Q: The target is a bacterial GNAT family N-acetyltransferase: MTASKLIRPLAEYKDSYLEALKEYHAEKRYLYQDIARLNANFDQFIKELRAEKGYPHQPYQDWVEPVRETVVWMVKDGDYLGTVDIRHRLNWHLEKWGGHVHFVIRPSIRGKGFGKKILKKAIPIINYLGIDKALLTVSPDNAAGIKIIESCGGKFEDETSETEQFPAMRRYWLDCT

The starting minibinder is: MLTLDEILALIRDKAESIDVNEDTVYDEFRRTLRYLRKNSKSYSDEDIKEIYNALRNLYKKVGLKLRISPEEFIKRVR

Modelled complex:
């Protein structure tokens, strides 16, 4: 049994990732990623994830300036466990809604401490990418996400107001130095 | 804190990126130097020289020459 680690995406995790993608689709996440298409050309998907140009996640009609991002996977014992997306800069939308960092653990292994682990392991990578204090946002309704952010040392800043166009979001600053 | 191997992997991964270009290579140099300066006591001169060599190889990937010596790079880190 090996320790979990963060890596840049690798094609060797194809089967595990595609199983995780089925789990994500059941909760309406990553619907943009078509399983049949990725199965047919997973090497290309890996190349696109390793590019820093920023892959549209959702919605594809995000009308904000794209920013560079780095995608890493947490893996353990040959299995894909989760993803961290690290945006190198904030645009106006990311300042309110998306933050520098988004992370997710595949549904089947949630509630086992991997959320805290993935965020803690990401901190030195976030700092390497030039971010001393990372903005994280989380829905007020996401108690698990709030607990993870706070347990890693995130400091509450404020909560944005819900509008017709945008949900309310709690904003936290995480010291990555 | 990143280990030497983790830093080397990040630099080498950039060299294999489908969108690598001069600007992203310059950004990688600046990021790496900034990170090393902040954490310089955690890395030996030998570690820093290995990182320099990885950056030099990254420069070559896009047709650039890294114009500082390894000794000057170490000096900038310290």
């Amino acid at each position: 049994m090996t320790a979990s680690k963060l890596i840049r995406p690798l094609a060797e995790y194809k089967d595990s990732y595609l199983e995780a993608l089925k789990e994500y689709h059941a909760e309406k996440r990553y619907l943009y990623q078509d399983i049949a298409r990725l199965n047919a050309n997973f090497d290309q998907f890996i190349k696109e994830l390793r590019a820093e140009k920023g892959y549209p996640h959702q919605p594809y009609q995000d009308w904000v300036e794209p920013v560079r991002e780095t995608v890493v996977w947490m893996v353990k014992d040959g299995d894909y466990l989760g993803t961290v997306d690290i945006r190198h800069r904030l645009n106006w939308h990311l300042e309110k809604w998306g933050g520098h960092v988004h992370f997710v653990i595949r549904p089947s292994i949630r509630g086992k401490g991997f959320g805290k682990k993935i965020l803690k392991k990401a901190i030195p990578i976030i700092n390497y990418l030039g971010i001393d204090k990372a903005l994280l946002t989380v829905s007020p309704d996401n108690a698990a996400g709030i607990k993870i952010i706070e347990s890693c040392g995130g400091k509450f800043e404020d909560e944005t107001s819900e509008t017709e166009q945008f949900p309310a979001m709690r904003r936290y600053w995480l010291d990555c130095t | 804190m990143l280990t030497l191997d983790e830093i080397l992997a990040l630099i080498r991964d950039k060299a294999e990126s489908i969108d690598v270009n001069e600007d992203t290579v310059y950004d990688e140099f600046r990021r790496t130097l900034r990170y090393l300066r902040k954490n310089s006591k955690s890395y030996s001169d030998e570690d820093i020289k290995e990182i320099y060599n990885a950056l030099r190889n990254l420069y070559k990937k896009v047709g650039l020459k890294l114009r500082i010596s390894p000794e000057e790079f170490i000096k900038r880190v310290r």

Where do they meet?

A: The target's site includes helical residues K47, R50, A51, P124, I125, N127, Y128 and L129, and loop residues R8, E52, R68, G130, I131, D132 and T177. The binder faces it with its first two helices and nearby loops. All structures and changes in binding described here come from computation, not measurement.

Q: The first step makes two binder edits, L2F and E28A. L2, in the opening loop, rests against target P124 and Y128, while E28, in helix 2, hydrogen-bonds to Y128. What happens?

A: Predicted affinity falls, and the starting design remains the incumbent. The variant has no reliable pose. Phenylalanine may fit poorly, or the hydrogen bond may be missed; the pair cannot tell us which.

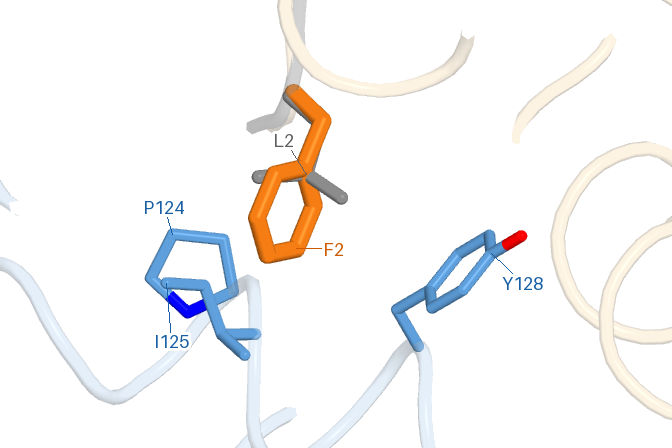
L2F, overlaid on the earlier pose near target P124, I125 and Y128, with the old side chain gray, the new one orange and target residues blue. Dashes in these pictures mark polar contacts in a single prediction; some don't hold up in repeat predictions, and the text doesn't count them.

Q: What about S17N? This loop serine only grazes target R50 and A51.

A: It is predicted to improve binding and becomes the incumbent. N17 lightly brushes target R8, R50 and E52, while binder I18 leaves target K47 and binder R31 loses its salt bridge to E52. These contacts don't explain the gain.

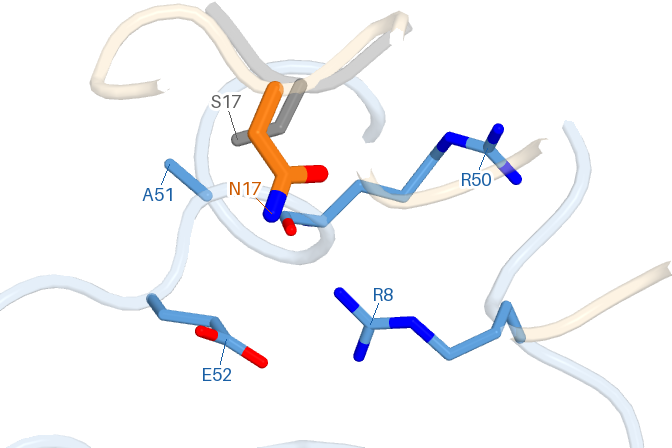
S17N beside target R8, R50, A51 and E52.

Q: And L2G, which removes the side chain lying against target P124 and Y128?

A: Predicted affinity falls sharply, and no dependable pose emerges. Glycine offers no side chain to cover those rings and makes the backbone more flexible, so leucine's nonpolar contact probably helps seat the binder.

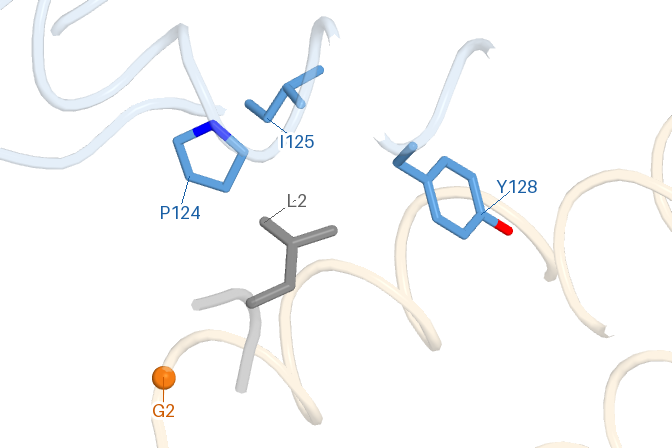
L2G, overlaid on the earlier pose near target P124, I125 and Y128.

Q: Next come L10A and R34K. L10, in helix 1, contacts target Y128. R34, in helix 2, hydrogen-bonds to the target's N127 backbone, lies against G130 and forms a salt bridge with D132.

A: The pair comes out far behind in the prediction, with its placement uncertain. Alanine offers less surface to the tyrosine, and lysine keeps the charge but lacks arginine's broad hydrogen-bonding group. Either could be responsible.

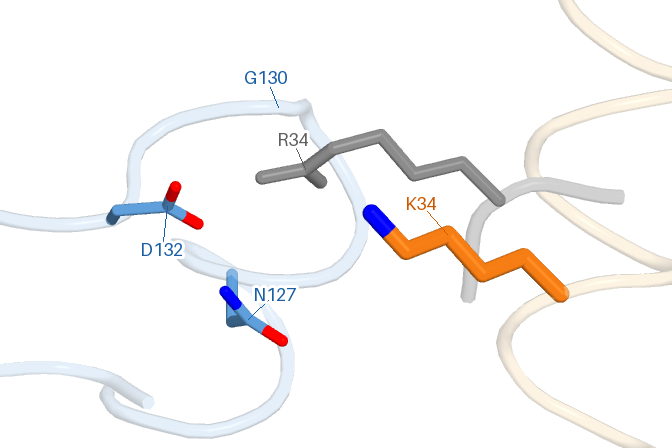
R34K beside target N127, G130 and D132.

Q: How do K14R and E28A fare? K14, in helix 1, pairs with target E52, and E28 has its hydrogen bond to target Y128.

A: This variant is expected to be a weaker binder. R14 keeps the salt bridge, but A28 hardly reaches Y128, and binder D19 loses a hydrogen bond to the target's E52 backbone. Both variants containing E28A trail, suggesting that the glutamate matters, though it never changes alone.

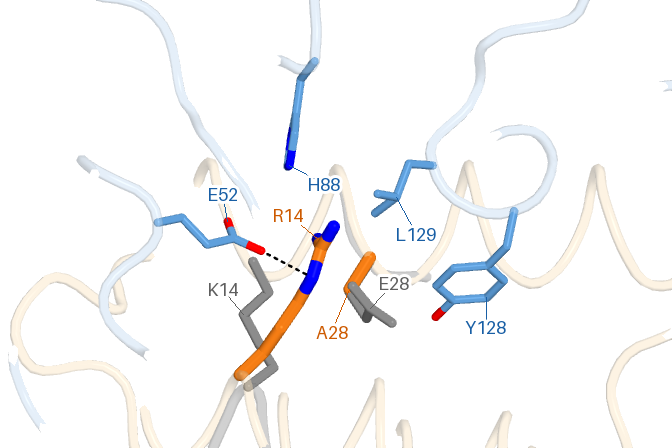
K14R and E28A with target E52, H88, Y128 and L129.

Q: Suppose L10K comes with Y35V. L10 touches target Y128, and Y35, in helix 2, lies against both N127 and Y128.

A: Together they are expected to reduce affinity greatly, and the pose cannot be trusted. Plausibly, a charge suits the leucine's place poorly, or valine, which is small and less comfortable in helices, cannot replace an aromatic ring.

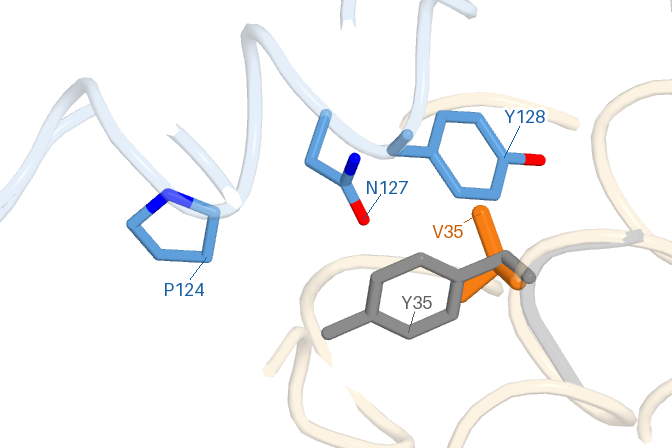
Y35V, overlaid on the earlier pose near target P124, N127 and Y128.

Q: What of R31Q with Y35F? In helix 2, R31 leans on target Y128 and L129, and Y35 on N127 and Y128.

A: They are predicted to impair binding severely. One removes a charge and the other only a hydroxyl, but with no credible pose, the cause stays unresolved.

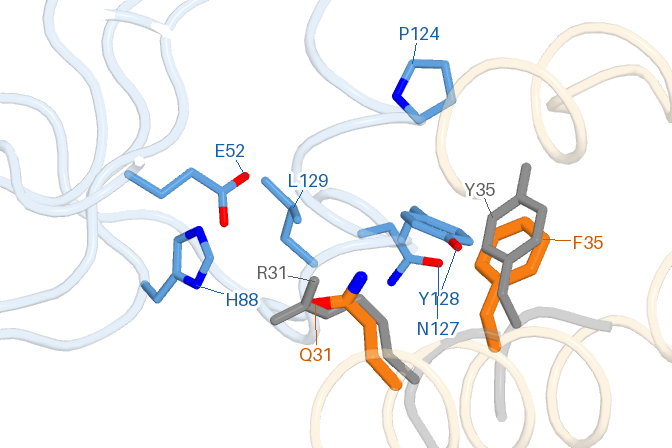
R31Q and Y35F among target E52, H88, P124, N127, Y128 and L129.

Q: Now E16K and N17D. E16, in helix 1, just brushes target R50, and N17 lightly touches R8, R50 and E52.

A: Predicted affinity falls. K16 still only grazes R50, while D17 forms salt bridges with R8 and R50, and binder D13 gains a backbone hydrogen bond with R50. However, binder K14 now sits near target R8 and R68, and D19 loses its bond to the E52 backbone. Repulsion between positive charges may outweigh the new pairings.

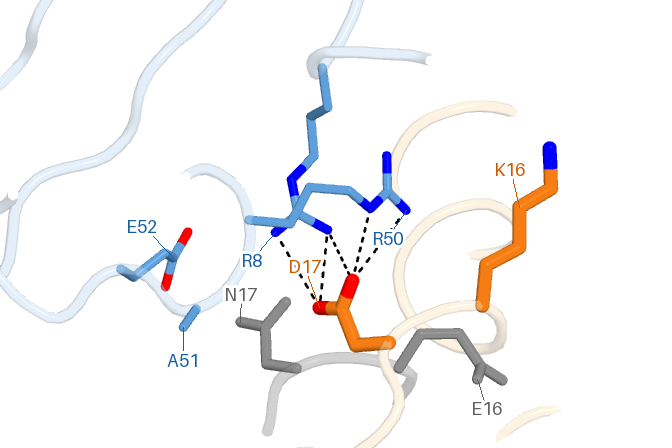
N17D and E16K near target R8, R50, A51 and E52.

Q: T32A and K38R both lie in helix 2. T32 hydrogen-bonds to target Y128, and K38 forms a salt bridge with target D132. What follows?

A: Predicted affinity rises substantially, making this the incumbent. A32 nestles against Y128, and R38 keeps the bridge. Elsewhere, binder L2 reaches target I125, N17 hydrogen-bonds to the A51 backbone, and D19 trades its E52 backbone bond for a salt bridge with target K53. Small, helix-friendly alanine may seat the binder better, and arginine may hold the aspartate better, but their shares are unknown.

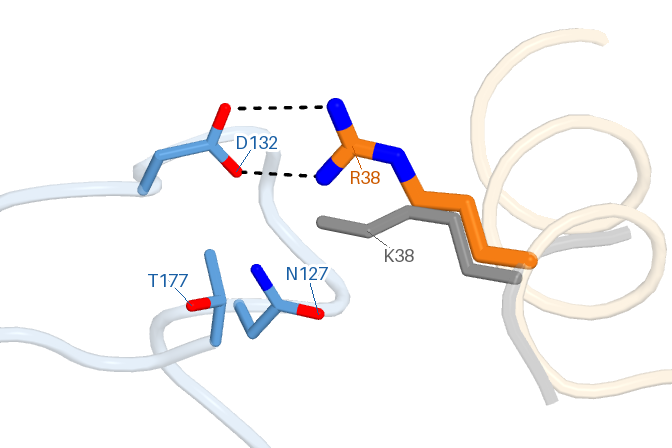
K38R beside target N127, D132 and T177.

Q: Consider L10E with R34K. L10 now touches target R8 as well as Y128, and R34 still engages N127, G130 and D132.

A: This is expected to be a much weaker binder. E10 keeps touching Y128 and pairs with R8, but sits near the negative target E52. K34 retains only a faint contact with D132. Binder K14 nears R8's like charge, L2 leaves I125, and R31 leaves Y128. Losing the arginine's network and charging a nonpolar position are both plausible costs.

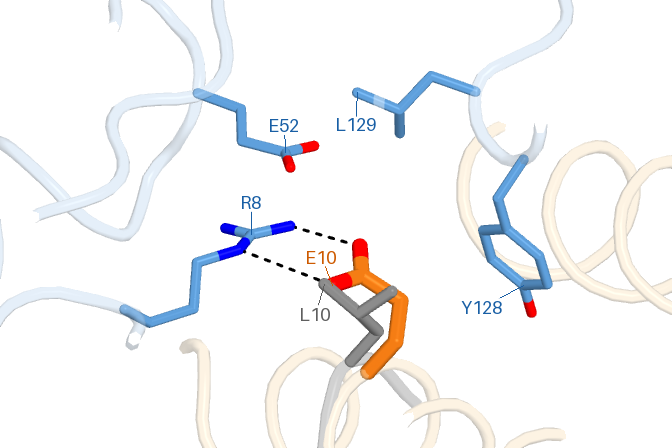
L10E among target R8, E52, Y128 and L129.

Q: What does I11L do? This helix 1 isoleucine makes only glancing contact with target Y128.

A: It comes out behind in the prediction. L11 is just as peripheral, but binder E28 loses both its hydrogen bond and its packing with Y128, and L2 leaves target I125. The altered branching may shift how the binder's helices sit together.

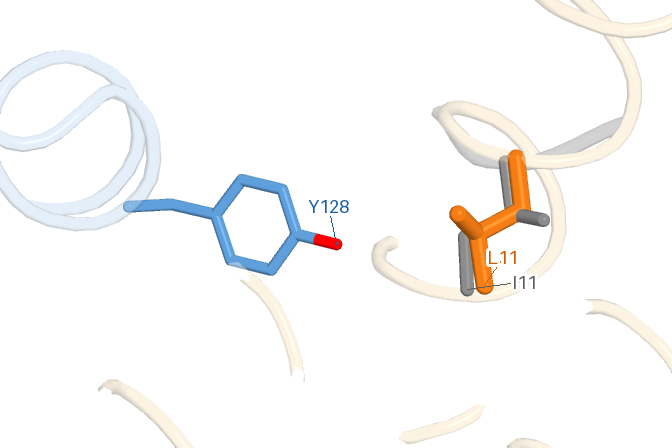
I11L near target Y128.

Q: Then there are R12Y and D13A, in helix 1. R12 has no lasting contact with the target, while D13 rests on target R8 and forms salt bridges with R8 and R50.

A: Predicted affinity falls steeply. Y12 makes no lasting contact either, and A13 touches R8 but forms neither bridge. Around target R68, binder D27 loses a salt bridge, while R31 moves away from that like charge. Removing the acid between two arginines is the likelier cause, though R12Y may contribute.

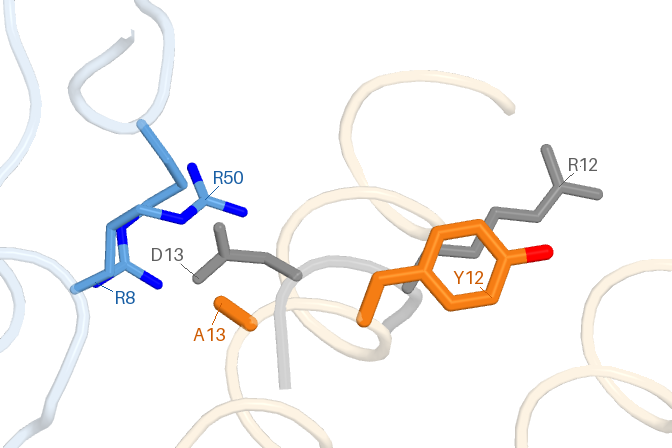
D13A and R12Y near target R8 and R50.

Q: How about T24M and R31N, in helix 2? T24 scarcely touches target R68. R31 sits near that same positive charge, rests on Y128 and L129, and hydrogen-bonds to H88 and the L129 backbone.

A: The pair is expected to enhance affinity and takes over as incumbent. M24 lies against R68, and N31 stays on Y128 and L129 without the hydrogen bonds, while binder L10 leaves target R8. Added packing and relieved repulsion may both help. R31Q also removed this charge and trailed, but alongside Y35F on an earlier incumbent, so neutrality alone is no guarantee.

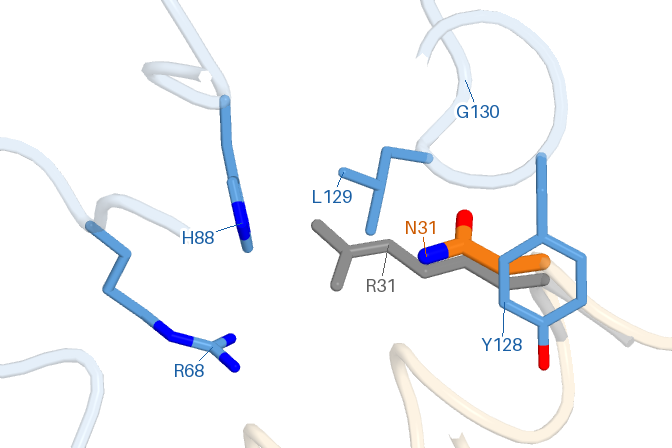
R31N with target R68, H88, Y128, L129 and G130.

Q: Take D13K with A32W. D13 bridges target R8 and R50, and A32 sits against target Y128.

A: These are predicted to impair binding heavily, leaving no convincing pose. Lysine would face two positive arginines, and tryptophan would probably crowd the tyrosine; either might suffice.

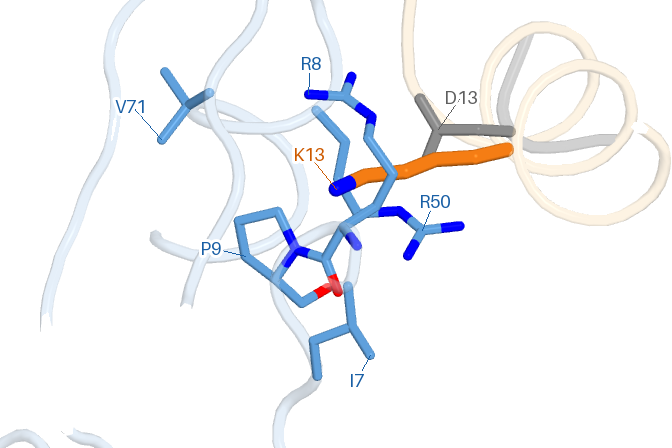
D13K, overlaid on the earlier pose near target R8, P9 and R50.

Q: And I18E with Y52W? Neither I18, in the loop, nor the binder's Y52, in helix 3, holds a consistent contact with the target in the incumbent.

A: The variant comes out ahead in the prediction and is carried forward. E18 forms a salt bridge with target K47, while W52 remains off the interface. The new charge pair is the natural explanation, although tryptophan could act through the binder's fold.

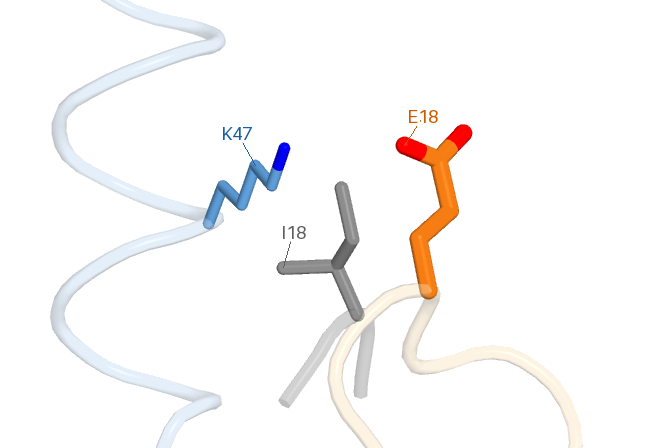
I18E beside target K47.

Q: Which design is best overall?

A: The one combining S17N, I18E, T24M, R31N, T32A, K38R and Y52W, which is expected to be a much stronger binder than the start and has a confidently modelled interface: MLTLDEILALIRDKAENEDVNEDMVYDEFRNALRYLRRNSKSYSDEDIKEIWNALRNLYKKVGLKLRISPEEFIKRVR

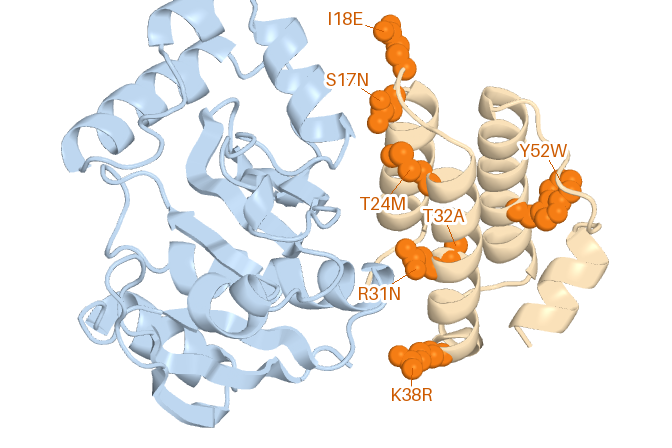
The final complex, with the target pale blue, the binder pale orange and side chains that differ from the start as orange spheres.

Q: What does this target want from a binder?

A: The predictions favor surrounding target Y128. The binder does so with nonpolar L2, I7 and L10, small A32, aromatic Y35, neutral N31 and a hydrogen-bonding E28.

Around that center, they favor complementary charges: binder D13 with target R8 and R50, E18 with K47, D27 with R68, K14 with E52, and R34 and R38 with D132. Binder M24 adds packing on target E52 and R68, and N17 a hydrogen bond to the R50 backbone.

They disfavor glycine at binder position 2 and leucine at 11. With less certainty, since these edits come in pairs, they argue against shrinking or charging L10, removing the acids at 13 or 28, lysine at 34, bulk at 32 and replacing Y35. Extra salt bridges can accompany lower predicted affinity when like charges also draw close.